# Nanobody Design Against a RelE/ParE Toxin

The nanobody covers a mostly helical surface, with an adjoining strand, on a RelE/ParE family toxin from a Pseudomonadota type II toxin-antitoxin system. Hydrophobic and charged side chains lie close together here.

Target sequence: MVLTLIKAPQAEADLIDIWLYVAEDQPVNADRLLDQLHEAAHLIAETPKMGVIRPSLGSDIRSFPVGNYILYYRIKSETLELVRVLSASRDVDSLNWWV

Starting nanobody: QVQLQESGGGLVQPGGSLRLSCAASGFTISTRTMGWFRQAPGKEREFVAASISLIGYTNYADSVKGRFTISTDNAKNTVYLQMNSLNSGDTAVYYCAAPWYIRGEAYRPSDYAYWGQGTQVTVSS

Structure prediction before any mutation:
């Protein structure tokens, strides 16, 4: 069973920010990075429990690393919700995960 | 759910003009690459135009440069294709498309995840 992949508004904003940041150097590298993040999100949608459970960030939050970035997501009944996409060096405990 | 719906196609004389519309739902067009493609009978779907409203970027196929203009109305979440100086080579089904995420290089059909149903444009005497 493959869950339907959706993106929370914060994850959409994260992806735009990543793209804009990387594209300042070379736009083709930004496109490639987002391709990698998208491919990983699709793999998670096929096997949703493959990510690491992150209880300190909130119930139902899991993480999956992709290069220098981490996908944060929730498993809902028929959907995989991408909640955030953040640099691996980011202090995630200071963020608001409520939304 | 992402949905794209084209409209504005029809029959037009050579040298005439048409404006195609693509209404989008399920995402905000201003933060996504939006593209127009076309497919003539027996041919592969080919790139026409793309825009990224957020950064003011537009790109056109050589065959339509100077004649076609892509634009957006962010308040209506709608992208347009103004087609001027139409000729018989422009006869095709026109498709609106969007990738899953923002892309700088988005001229191949494989770069796009979501497609409208298409609208027929016919240029004939």

Numbering is sequential along each chain, without an antibody scheme. Initially, the binder's CDR1 meets target E12 and I16, CDR2 rests against target W19, and CDR3 reaches from the strand to target D31, D35 and H38. All structures and binding effects here are computed, and only experiments could confirm them. Each candidate edits the incumbent, the best design so far.

## Candidate 1

Problem: What follows from I102M and R103L in CDR3?

Solution: Predicted binding is far weaker. In the incumbent, I102 lies against target W19, while R103 contacts target D31 and forms a salt bridge with target D35. Leucine cannot form that bridge, but the candidate has no reliable modelled position, and the two effects cannot be separated.

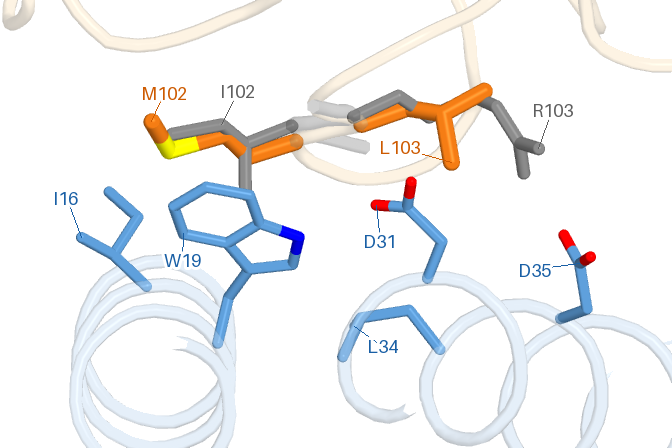
Binder edits I102M and R103L near target W19, D31 and D35, with old side chains gray, new ones orange and target residues blue. Only one of the repeated predictions is pictured each time, with dashes for its possible hydrogen bonds; the discussion ignores those that don't recur across predictions.

## Candidate 2

Problem: How does L54N in CDR2 fare alongside W100Y in CDR3?

Solution: The pair ranks lower. Binder L54 only grazes target I16 and L20, whereas W100 nestles among target L5, K7, L15 and H38. Both replacements are more polar, but their contacts cannot be placed with confidence.

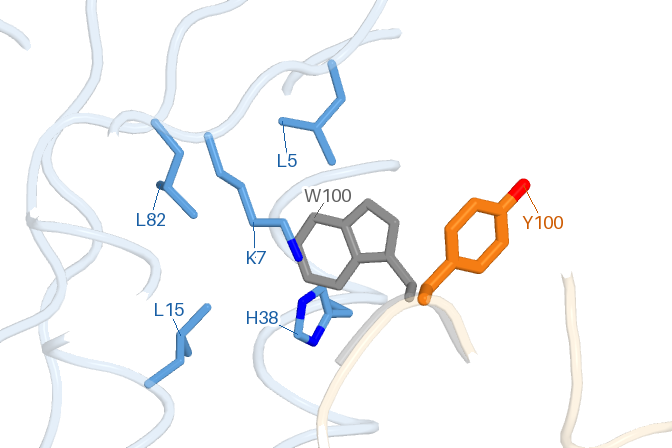
Binder edit W100Y with target L5, K7, L15 and H38.

## Candidate 3

Problem: What happens when W100Q and Y101K replace two CDR3 aromatics?

Solution: They are expected to reduce affinity sharply. Besides the tryptophan ring, the binder gives up Y101, which lies along target L34, D35 and H38 and hydrogen-bonds to that aspartate. Lost packing may contribute, though no dependable bound structure emerges.

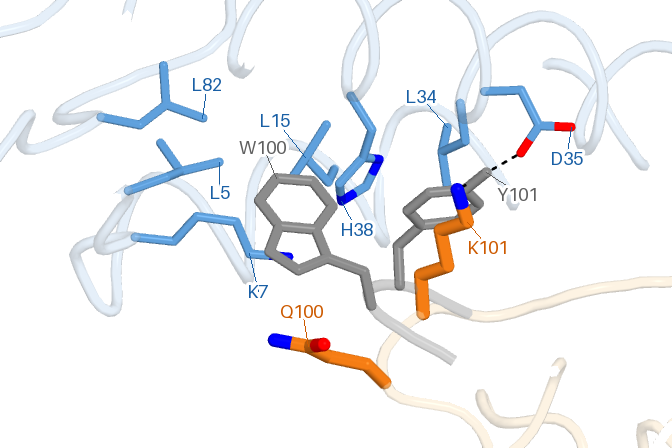
Binder edits W100Q and Y101K with target K7, L34, D35 and H38.

## Candidate 4

Problem: Where do the CDR3 edits R103Q and E105D rank?

Solution: Far lower than the incumbent. Glutamine lacks the charge that pairs with target D35. Binder E105 has a backbone hydrogen bond with target D31, which aspartate could in principle keep, but the new arrangement is uncertain.

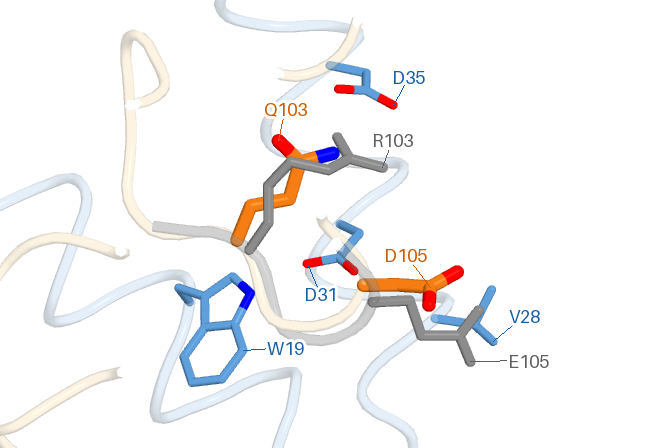
Binder edits R103Q and E105D with target V28, D31 and D35.

## Candidate 5

Problem: What is the effect of Y101F with R103M in CDR3?

Solution: Predicted binding is weaker. The edits remove a hydroxyl and a positive charge, both polar partners of target D35. That could leave the carboxylate poorly satisfied, although the complex is too uncertain to show it.

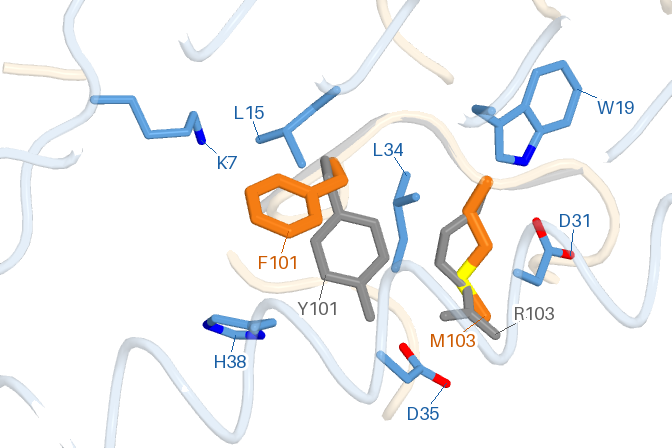
Binder edits Y101F and R103M with target D31, L34, D35 and H38.

## Candidate 6

Problem: What does R103V do by itself?

Solution: This single edit ranks far lower, with no trustworthy placement on the target. Short, branched valine probably replaces neither arginine's reach across target D31 nor its attraction to target D35.

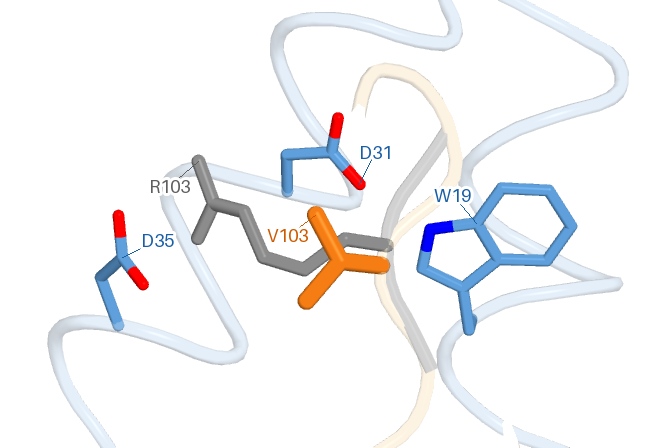
Binder edit R103V with target W19, D31 and D35.

## Candidate 7

Problem: How does R103K compare with the incumbent?

Solution: Predicted binding is essentially unchanged, so arginine stays. Lysine loses the packing against target D31 yet keeps the salt bridge to target D35. This suggests that a positive charge on a long side chain is what matters most here.

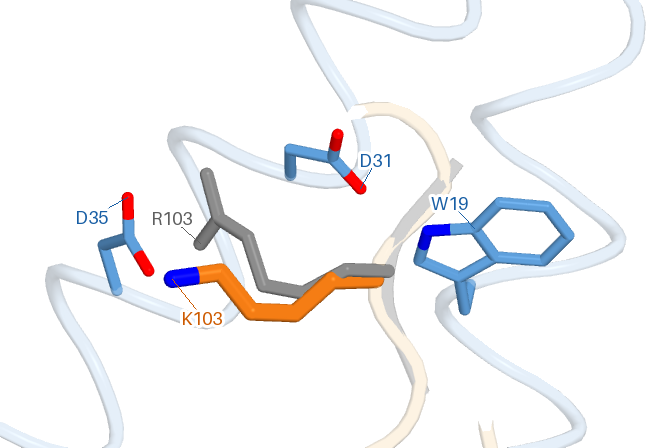
Binder edit R103K with target W19, D31 and D35.

## Candidate 8

Problem: What comes of combining W100Y and I102L in CDR3?

Solution: The combination is expected to reduce affinity. It shrinks the ring beside target L5 and L15 and moves the branch point of the side chain against target W19. Without a reliable structure, neither edit can be singled out.

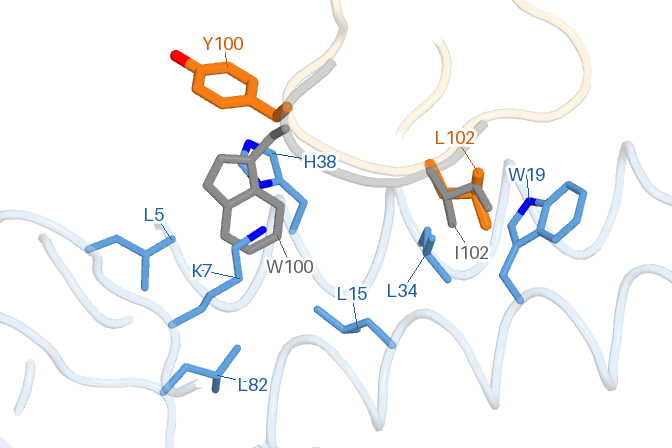
Binder edits W100Y and I102L with target L5, L15, W19 and H38.

## Candidate 9

Problem: How does R103M fare alone?

Solution: It ranks lower, and the starting design remains the incumbent. Methionine cannot form the salt bridge to target D35. Its long, flexible chain may mimic arginine's stem and so cost less than valine, but its contacts are unresolved.

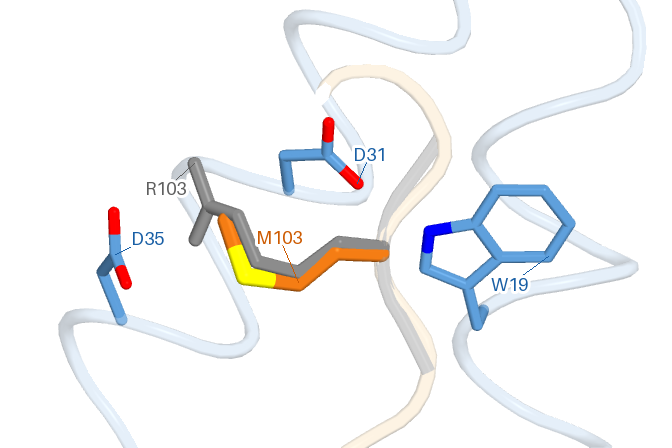
Binder edit R103M with target W19, D31 and D35.

## Candidate 10

Problem: What do G104L and E105Y do in CDR3?

Solution: Predicted binding is stronger, and this becomes the incumbent. Both positions keep their backbone hydrogen bonds to target D31. Leucine now also touches target W19 and P27, tyrosine covers target P27 and V28, and binder L54 settles against target L20. The added hydrophobic contact probably helps, though each edit's share is unknown.

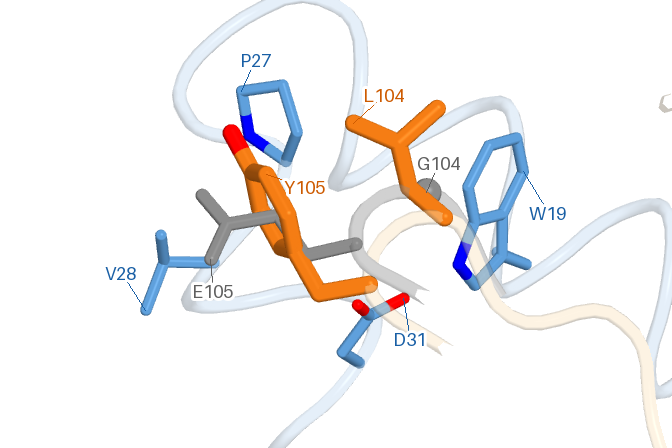
Binder edits G104L and E105Y with target W19, P27, V28 and D31.

## Candidate 11

Problem: How do two CDR3 histidines, W100H and R103H, perform?

Solution: The candidate ranks far lower. Of tryptophan's partners, H100 retains only target H38. Binder H103 contacts and hydrogen-bonds to target D31 and D35 but forms no salt bridge, so mostly neutral histidine may be a poor substitute for a full charge.

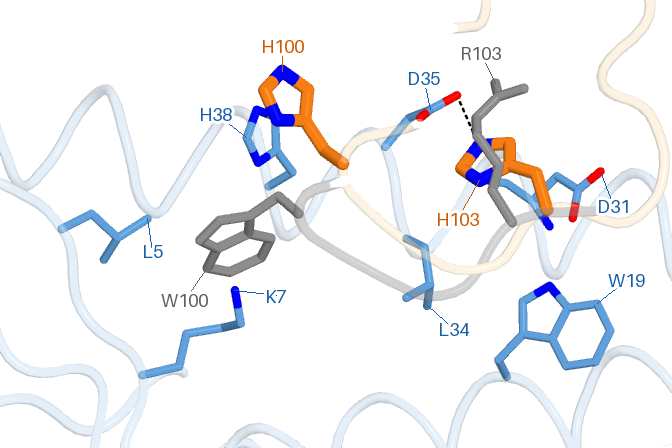
Binder edits W100H and R103H with target K7, D31, D35 and H38.

## Candidate 12

Problem: What results from R103L plus L104I in CDR3?

Solution: Predicted binding is much weaker. Binder I104 preserves the contacts with target W19, P27 and D31, while L103 still touches target D31 but loses the bridge to target D35. Given the earlier single edits, the missing charge is the likelier cause.

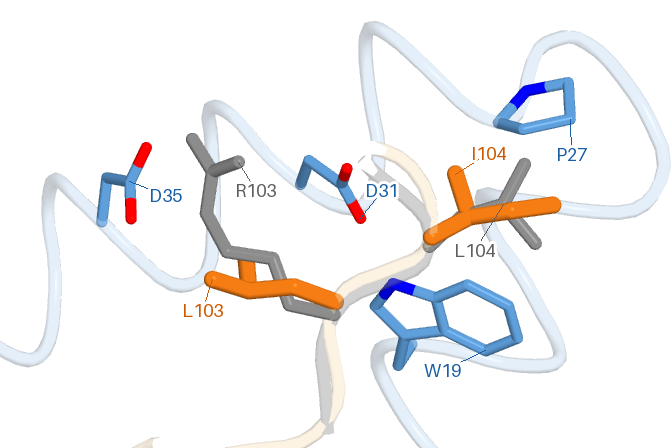
Binder edits R103L and L104I with target W19, P27, D31 and D35.

## Candidate 13

Problem: How do T31V in CDR1 and L54M in CDR2 affect the ranking?

Solution: It stays about level, and neither edit is kept. Valine meets target I16 as threonine does. Methionine keeps target L20 and also reaches target I16, with no evident net benefit.

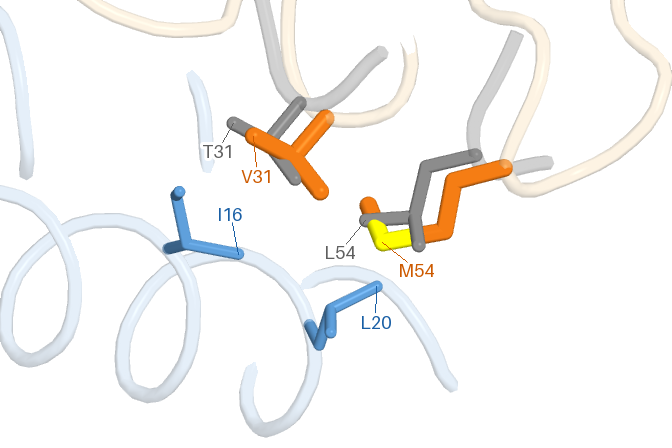
Binder edits T31V and L54M with target I16 and L20.

## Candidate 14

Problem: What happens when W100E puts an acid in CDR3?

Solution: The edit is expected to enhance affinity and is carried forward. Glutamate gives up packing against target L5, K7 and L15, but keeps the backbone hydrogen bond to target K7 and the contact with target H38. It now touches and hydrogen-bonds to target H42, while binder I52 meets target W19. A carboxylate may suit these histidines better than a large ring does. The earlier tyrosine, glutamine and histidine replacements lack that charge, and each comes with a second edit.

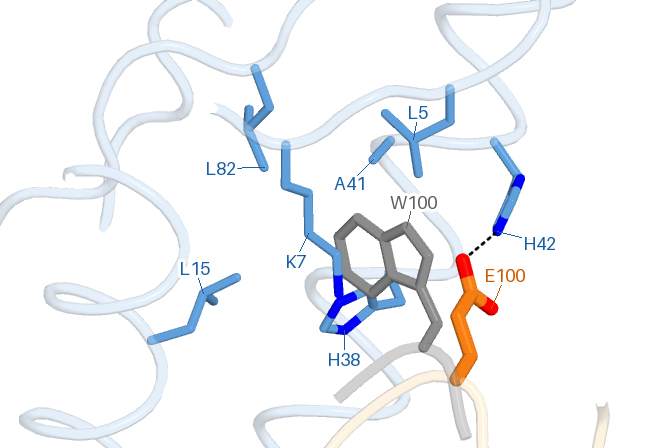
Binder edit W100E with target L5, K7, L15, H38 and H42.

## Candidate 15

Problem: What do P99A and D111N, on the flanks of CDR3, do together?

Solution: The pair ranks higher and joins the incumbent. Neither position steadily touches the target, before or after. Elsewhere, binder R103 gains a salt bridge with target D31, and binder I52 leaves target W19. The loop may settle differently, but direct contacts do not explain the result.

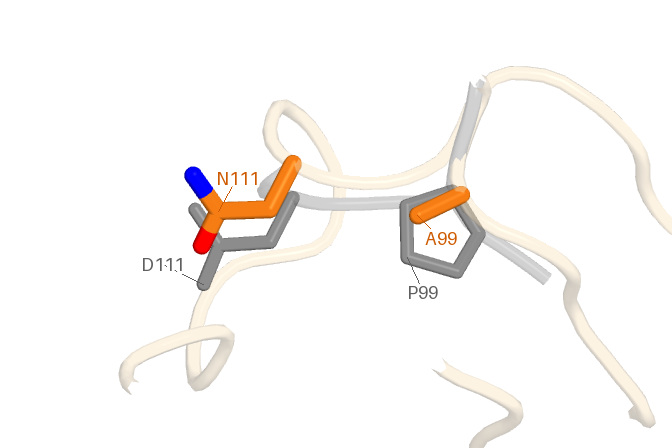
Binder edits P99A and D111N, with no target residue near enough to draw.

## Candidate 16

Problem: How does I102W in CDR3 fare?

Solution: Predicted binding is far weaker, so isoleucine stays. Tryptophan keeps target W19 and adds target I16 and L20, while binder R32 no longer sits near the like charge of target K7. These seemingly favorable changes do not explain the drop; perhaps the bulky ring crowds the interface.

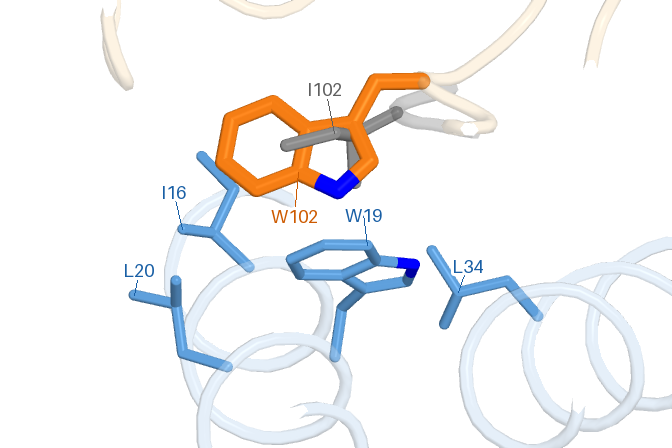
Binder edit I102W with target I16, W19, L20 and L34.

## The final design and what the target wants

Candidate 15 is the best overall and ranks far higher than the start, with a confidently predicted interface. It carries P99A, W100E, G104L, E105Y and D111N.

Final nanobody: QVQLQESGGGLVQPGGSLRLSCAASGFTISTRTMGWFRQAPGKEREFVAASISLIGYTNYADSVKGRFTISTDNAKNTVYLQMNSLNSGDTAVYYCAAAEYIRLYAYRPSNYAYWGQGTQVTVSS

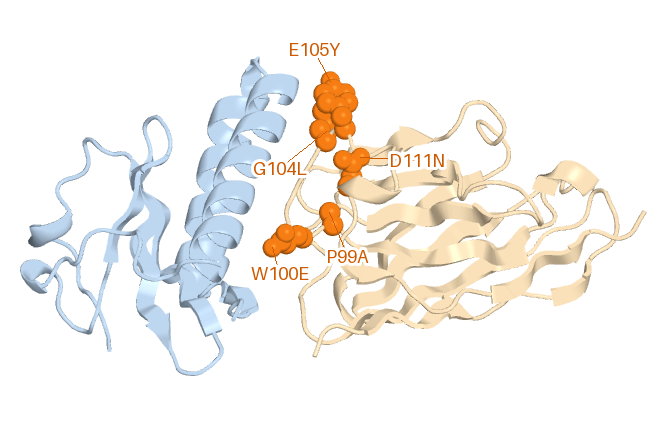
The whole final complex, with the target pale blue, the binder pale orange and side chains that differ from the start as orange spheres.

The predictions favor an interface carried by CDR3. They call for a long, positive side chain at binder position 103, facing target D31 and D35, and glutamate at binder position 100, beside target H38 and H42. Binder L104 and Y105 are favored as a pair, covering target W19, P27 and V28 while preserving backbone hydrogen bonds. Binder A99 and N111 together appear to help indirectly.

Binder Y101 offers a ring and a hydroxyl to target D35, although no candidate isolates its contribution, and binder I102 provides moderate hydrophobic bulk against target W19. Binder T31, R32, L54 and I55 supply supporting contacts. Above all, the predictions argue against removing the charge at binder position 103 or enlarging position 102 to tryptophan, even when that adds contacts.